Client: My target is the proteolytic domain of Lon protease from Endomicrobium trichonymphae.

Target sequence: ENDVGVATGLAWTEVGGETLTIEVNKMGGKNSLVLTGKLGDVMKESAQAALTYVRSSSQKLKIDENMFSNTDFHVHVPEGAVPKDGPSAGIALATALASVCMNKPIKKKIAMTGEVTLRGRVLSIGGLKEKVLAAYREGITMILFPESNKKDLVDIPEDVIKKLQMIPVSHMDEVISLTIER

Starting minibinder: MTKEEIAETLDNLRPMLEFTIKTAIAYINGEDIDYSKEDIIRLARQFLEQVEIFEERLREDAQ

Computed backbone of the complex, before any changes:
Amino acid sequence: ENDVGVATGLAWTEVGGETLTIEVNKMGGKNSLVLTGKLGDVMKESAQAALTYVRSSSQKLKIDENMFSNTDFHVHVPEGAVPKDGPSAGIALATALASVCMNKPIKKKIAMTGEVTLRGRVLSIGGLKEKVLAAYREGITMILFPESNKKDLVDIPEDVIKKLQMIPVSHMDEVISLTIER
Amino acid sequence: MTKEEIAETLDNLRPMLEFTIKTAIAYINGEDIDYSKEDIIRLARQFLEQVEIFEERLREDAQ
């Protein structure tokens, strides 16, 4: 069943690839952003960039601009207690934040990886093979990944690729259109 | 492919096409969007590639 504010990101560590469950909730407040789950500084910066994209895109996403000044956000990564750092969860963070702000659920069985810029551009990442294999093992059927990583698909076993919808994306607008229910 | 897999694949393809068409219309109408003509062509080609992959999976099941 689809949930509001719950997105699946992908991480790559020295022990291989791993899925990340990213949970976002909102509450009354004053536009603060709190992060928990043993996240490093780079991932915290990625969450700030993701929130900036969502806030600056509020008209396009049909979000009430005035909501932000009266709302706090909490981002949590509850499973895999393994310390995570790096920018490649950026588009998952942005998707979860957008879902909460739009109050619209995110489709299940979708994982995503990519660094997000303030303007919503999706930048390349490392470890695509390990990330795809981890997602496949977890029953993911569609993976969104940076257009600039298309060259890295050759490294992934063909029998895995054939069973996945591998969708390259270059902007968060594409990611939101594919993942958030209307 | 099961009926459920087919339905899921189509549900994921439809928003790709919808986004491509909406963006192309905005471009043609001169709206201020962050997509070039080349970007829109890329989106359309990506959609076609995904349809071709889906068709190939269906053919493999028929064999």

What is the site like?

Consultant: Two binder helices cover a nonpolar target patch comprising M142, I167, P168 and L178, bordered by charged residues such as R121, E147, K150 and E174. All structures and binding effects here are computed; none of these binders has been made or measured.

Client: In the binder, loop residue D34 forms a salt bridge with target R121, while Q46 in helix 2 hydrogen-bonds to target E147 and rests against P168. Does D34V with Q46P damage the interface?

Consultant: Yes, binding likely suffers greatly, and no reliable bound arrangement emerges. Proline may disrupt the helix and valine cannot form the salt bridge, but their effects aren't separated. The starting design remains our template, meaning the best so far.

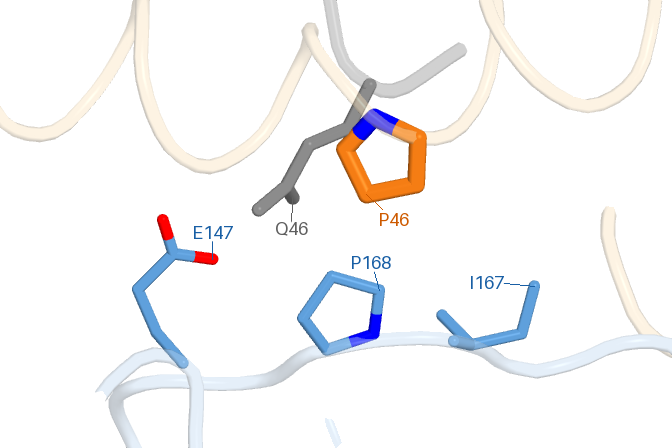
Q46P overlaid on the template's pose near target E147 and P168, with the old side chain gray, the new one orange and target residues blue. The close-ups each come from a single predicted structure, whose polar contacts are dashed; the text counts only contacts that most of the models share.

Client: N12 in helix 1 contacts target M142 and hydrogen-bonds to Q165. Would a variant with N12W and Q46L bind less well than the template?

Consultant: Yes, less well, by prediction. Both new side chains keep the packing but lose the hydrogen bonds to target Q165 and E147. New bonds elsewhere apparently don't compensate.

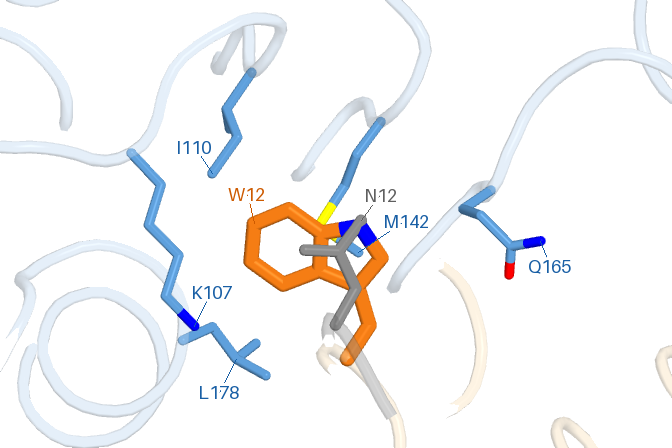
N12W beside target M142 and Q165.

Client: In helix 1, P15 lies against target L178, and E18 grazes target R182. Is P15G with E18M a gain, a loss or neutral?

Consultant: A predicted loss. G15 only brushes target S177 and L178, and M18 finds no steady partner. Glycine may leave the patch uncovered, though either change could be responsible.

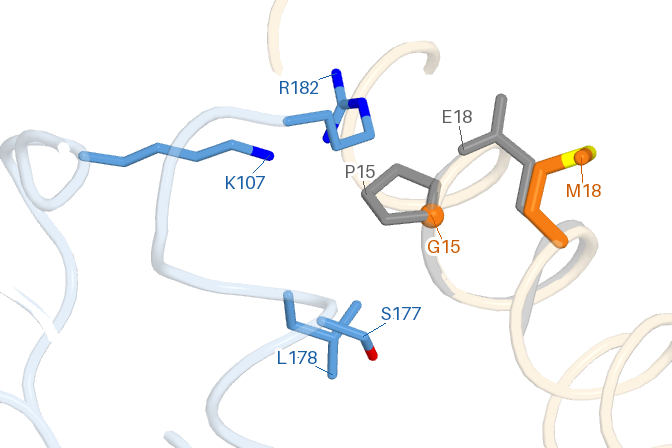
P15G and E18M near target S177, L178 and R182.

Client: Q50 in helix 2 hydrogen-bonds to the target's M166 backbone and contacts I167. Is Q50N beneficial, detrimental or neutral?

Consultant: Detrimental, as modelled. N50 scarcely reaches target Q165, M166 and I167. Being one carbon shorter probably costs it the bond in this setting.

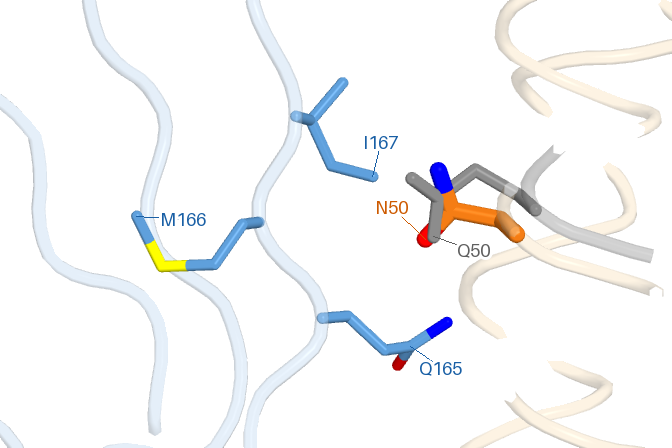
Q50N beside target Q165, M166 and I167.

Client: Returning to N12, against target M142 and Q165, and E18, near target R182: does N12K with E18M improve recognition?

Consultant: No, predicted recognition worsens sharply. The binder has no dependable placement, so contacts can't explain it. Lysine might be repelled by nearby target K107 and K109.

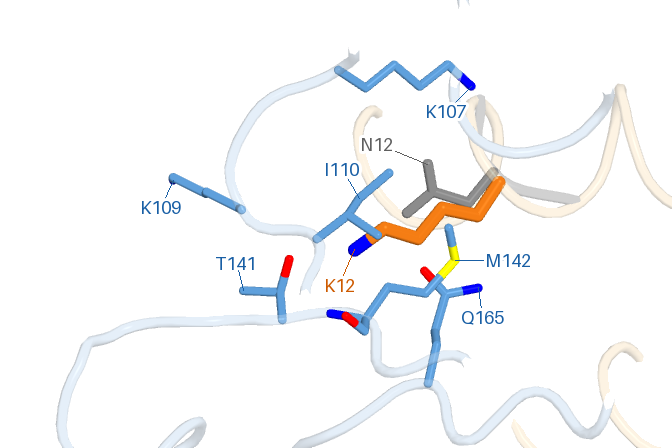
N12K overlaid on the template's pose near target K107, K109, M142 and Q165.

Client: Any binding penalty from P15L, replacing the proline against target L178?

Consultant: None; it's a predicted bonus, and this variant becomes the template. L15 still meets L178, and leucine probably suits both that nonpolar neighbor and the helix better. Binder D11 gains a salt bridge to target K107, while binder E8 and T9 lose contacts.

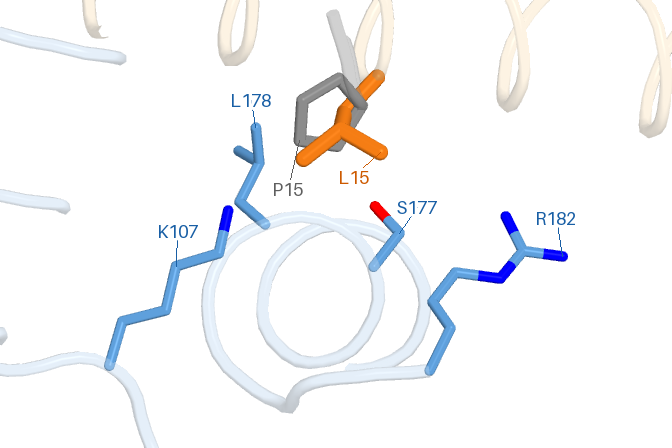
P15L near target K107 and L178.

Client: Here E18 forms a salt bridge with target R182, and N12 still bonds to target Q165. Does N12Y with E18N harm the interface?

Consultant: Yes, binding likely suffers badly. Y12 touches target M142 but loses Q165, and N18 has no lasting contact. Giving up both polar links plausibly explains the drop.

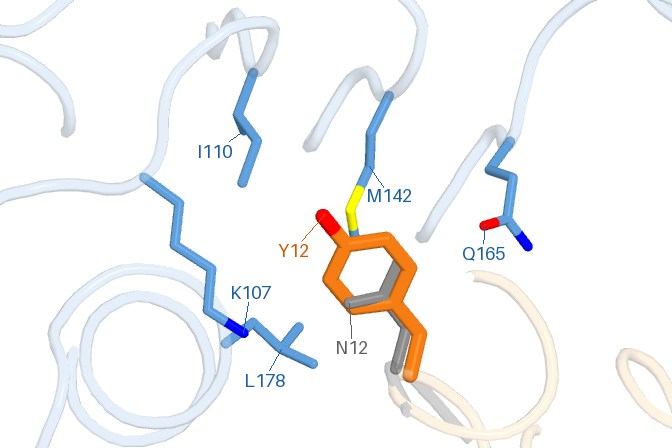
N12Y beside target M142 and Q165.

Client: Q50 still bonds to the target's M166 backbone. Would Q50N on this template bind less well?

Consultant: Yes, weaker binding is expected. N50 again only skims the target strand, and a new contact between binder R57 and target K163 doesn't seem to make up for it.

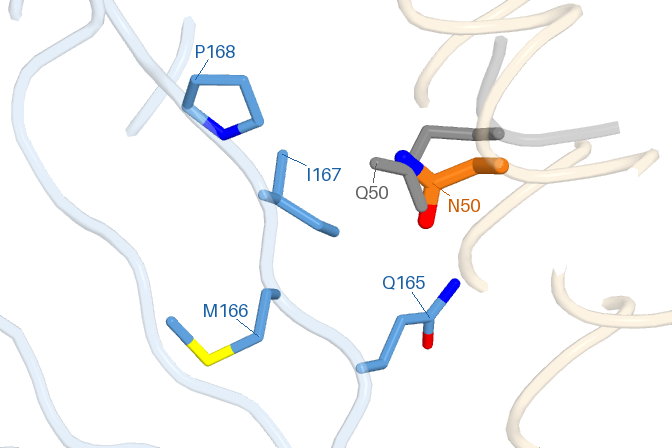
Q50N alongside target Q165 through P168.

Client: D34 holds target R121 by a salt bridge and a backbone hydrogen bond, and E60 in helix 2 pairs with target K162. Label D34L with E60R as gain, loss or neutral.

Consultant: Loss, by prediction. L34 keeps the backbone bond and leans on target R119 and H171, while R60 hardly meets K162. Both salt bridges vanish, suggesting that acids suit these positive partners better.

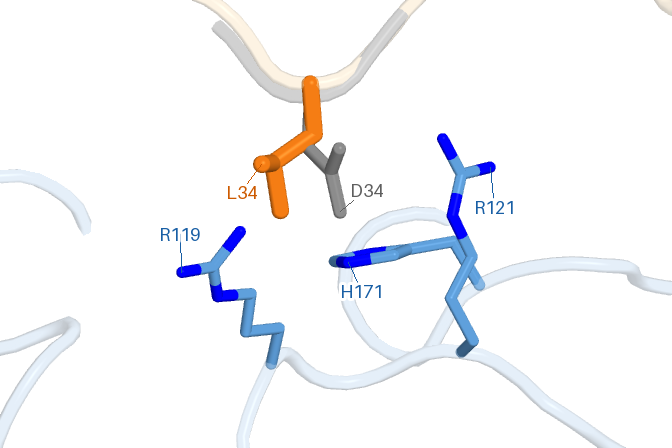
D34L among target R119, R121 and H171.

Client: I53 in helix 2 has no steady target contact. Would you call I53K beneficial, detrimental or neutral?

Consultant: Neutral, as computed. K53 finds no partner either, which is probably why little changes. The template keeps isoleucine.

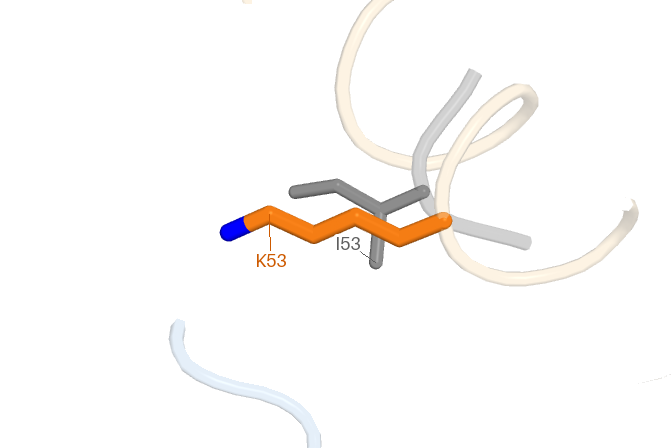
I53K, with no target residue close enough to draw.

Client: L43 in helix 2 sits against target E174. Does L43M improve recognition?

Consultant: No, modelled recognition worsens. M43 touches the same residue, so the contacts don't explain it. Branched, less flexible leucine may simply fit better.

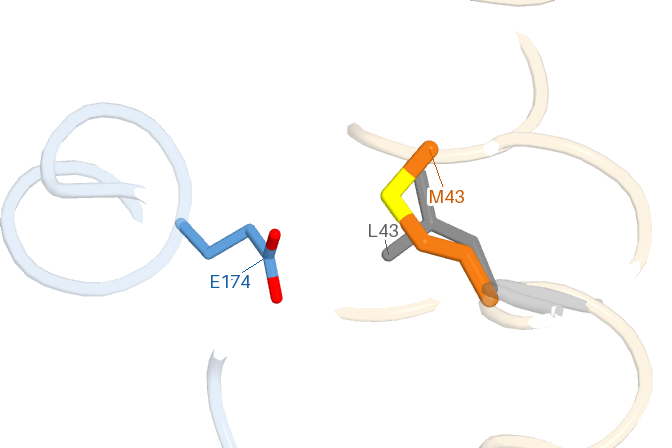
L43M beside target E174.

Client: R42 in helix 2 contacts target E147 and hydrogen-bonds to S170; Q46 bonds to target E147 and touches P168. Any penalty from R42N with Q46N?

Consultant: None; predicted binding improves, making this the template. N42 only grazes E147, while N46 keeps P168 and hydrogen-bonds to both target E147 and K150. That bridging may outweigh the loss of binder D34's salt bridge, but neither change can be credited alone.

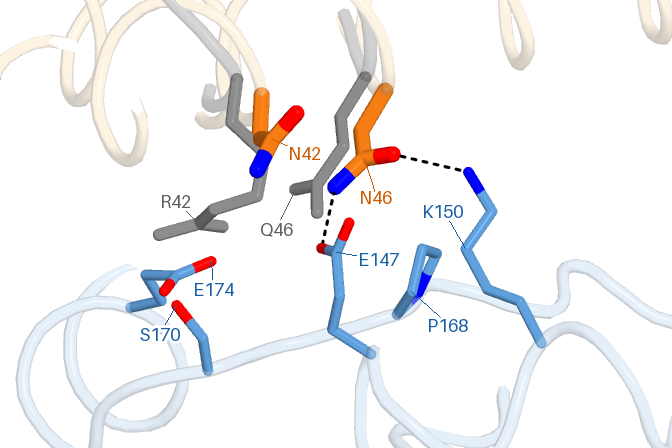
R42N and Q46N near target E147, K150, P168 and S170.

Client: So N46 bonds to target E147 and K150, and Q50 to the target's M166 backbone. Does N46D with Q50N damage the interface?

Consultant: No, it likely benefits binding, and both changes enter the template. D46 keeps P168 and forms a salt bridge with K150, despite the like charge of E147 nearby. N50 now hydrogen-bonds to target Q165 and the M166 backbone. Since Q50N alone hurts earlier templates, the changes at binder positions 42 and 46 may let the helix settle within its shorter reach.

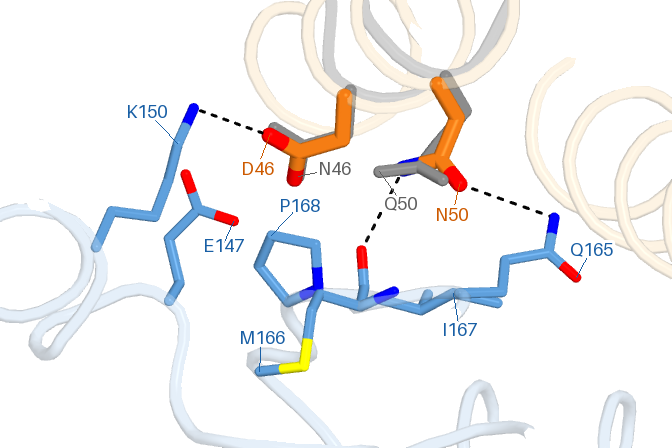
N46D and Q50N near target E147, K150, Q165 and M166.

Client: E8 in helix 1 now brushes target T141 and Q165, and loop residue Y35 lies against target H171 and E174. Would E8F with Y35L bind less well?

Consultant: Yes, far less well, by prediction. No trustworthy complex emerges to show new contacts. Losing the tyrosine ring may unseat the loop, or the phenylalanine may fit poorly.

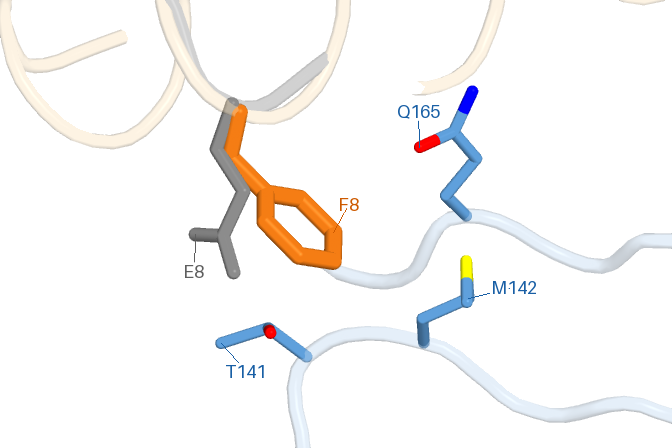
E8F overlaid on the template's pose near target T141, M142 and Q165.

Client: L13 in helix 1 just reaches target Q165; D34 has a backbone hydrogen bond with target R121 and touches H171. Is L13T with D34Y a gain, a loss or neutral?

Consultant: A large predicted loss. T13 hydrogen-bonds to Q165, and Y34 contacts target R119 and H171, but the R121 bond disappears and binder N12 and N42 lose packing. Threonine might also weaken the helix.

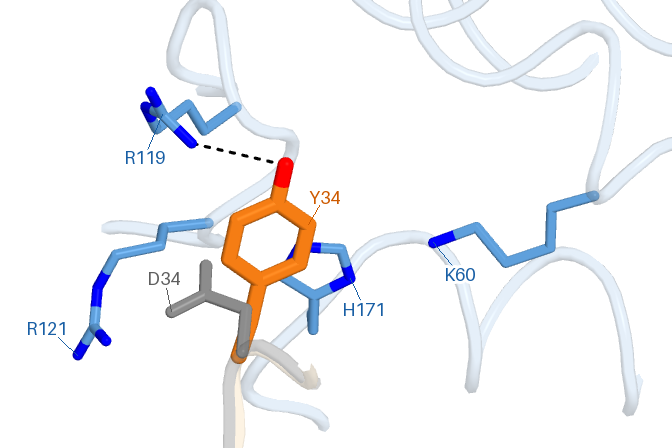
D34Y among target R119, R121 and H171.

Client: Which design is best overall?

Consultant: The one carrying P15L, R42N, Q46D and Q50N relative to the start. It is predicted to bind far better, with a confidently modelled interface.

Its sequence: MTKEEIAETLDNLRLMLEFTIKTAIAYINGEDIDYSKEDIINLARDFLENVEIFEERLREDAQ

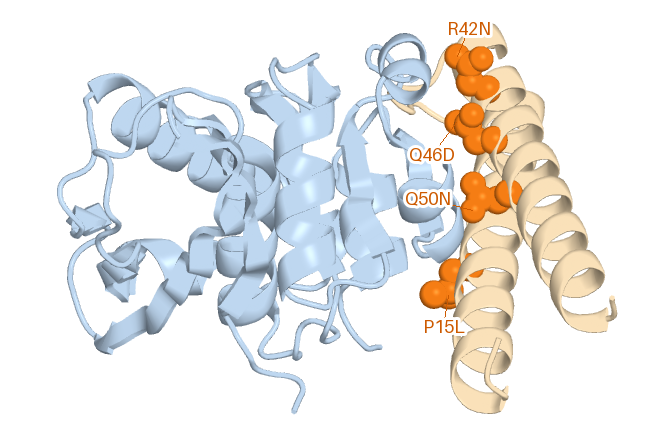
The whole final complex, with the target pale blue, the binder pale orange and side chains that differ from the start as orange spheres.

Client: What does this target want from a binder?

Consultant: On helix 1, the predictions favor leucine at 15 against target L178, and keeping the small amide N12 for target Q165. Binder M16 and F19 add packing, though neither is varied.

On helix 2, they favor leucine over methionine at 43, plus short polar residues in combination: N42 against target E147, D46 paired with target K150, and N50 bonded to the target strand. Binder E49 and E60 offer acids to target K150 and K162. In the loop, they favor keeping D34 and aromatic Y35 against target H171.

They disfavor shortening Q50 alone. Variants with bulky or positive residues at 12, hydrophobic residues at 34, glycine at 15 or proline at 46 also fare worse, although each of those warnings comes from paired changes.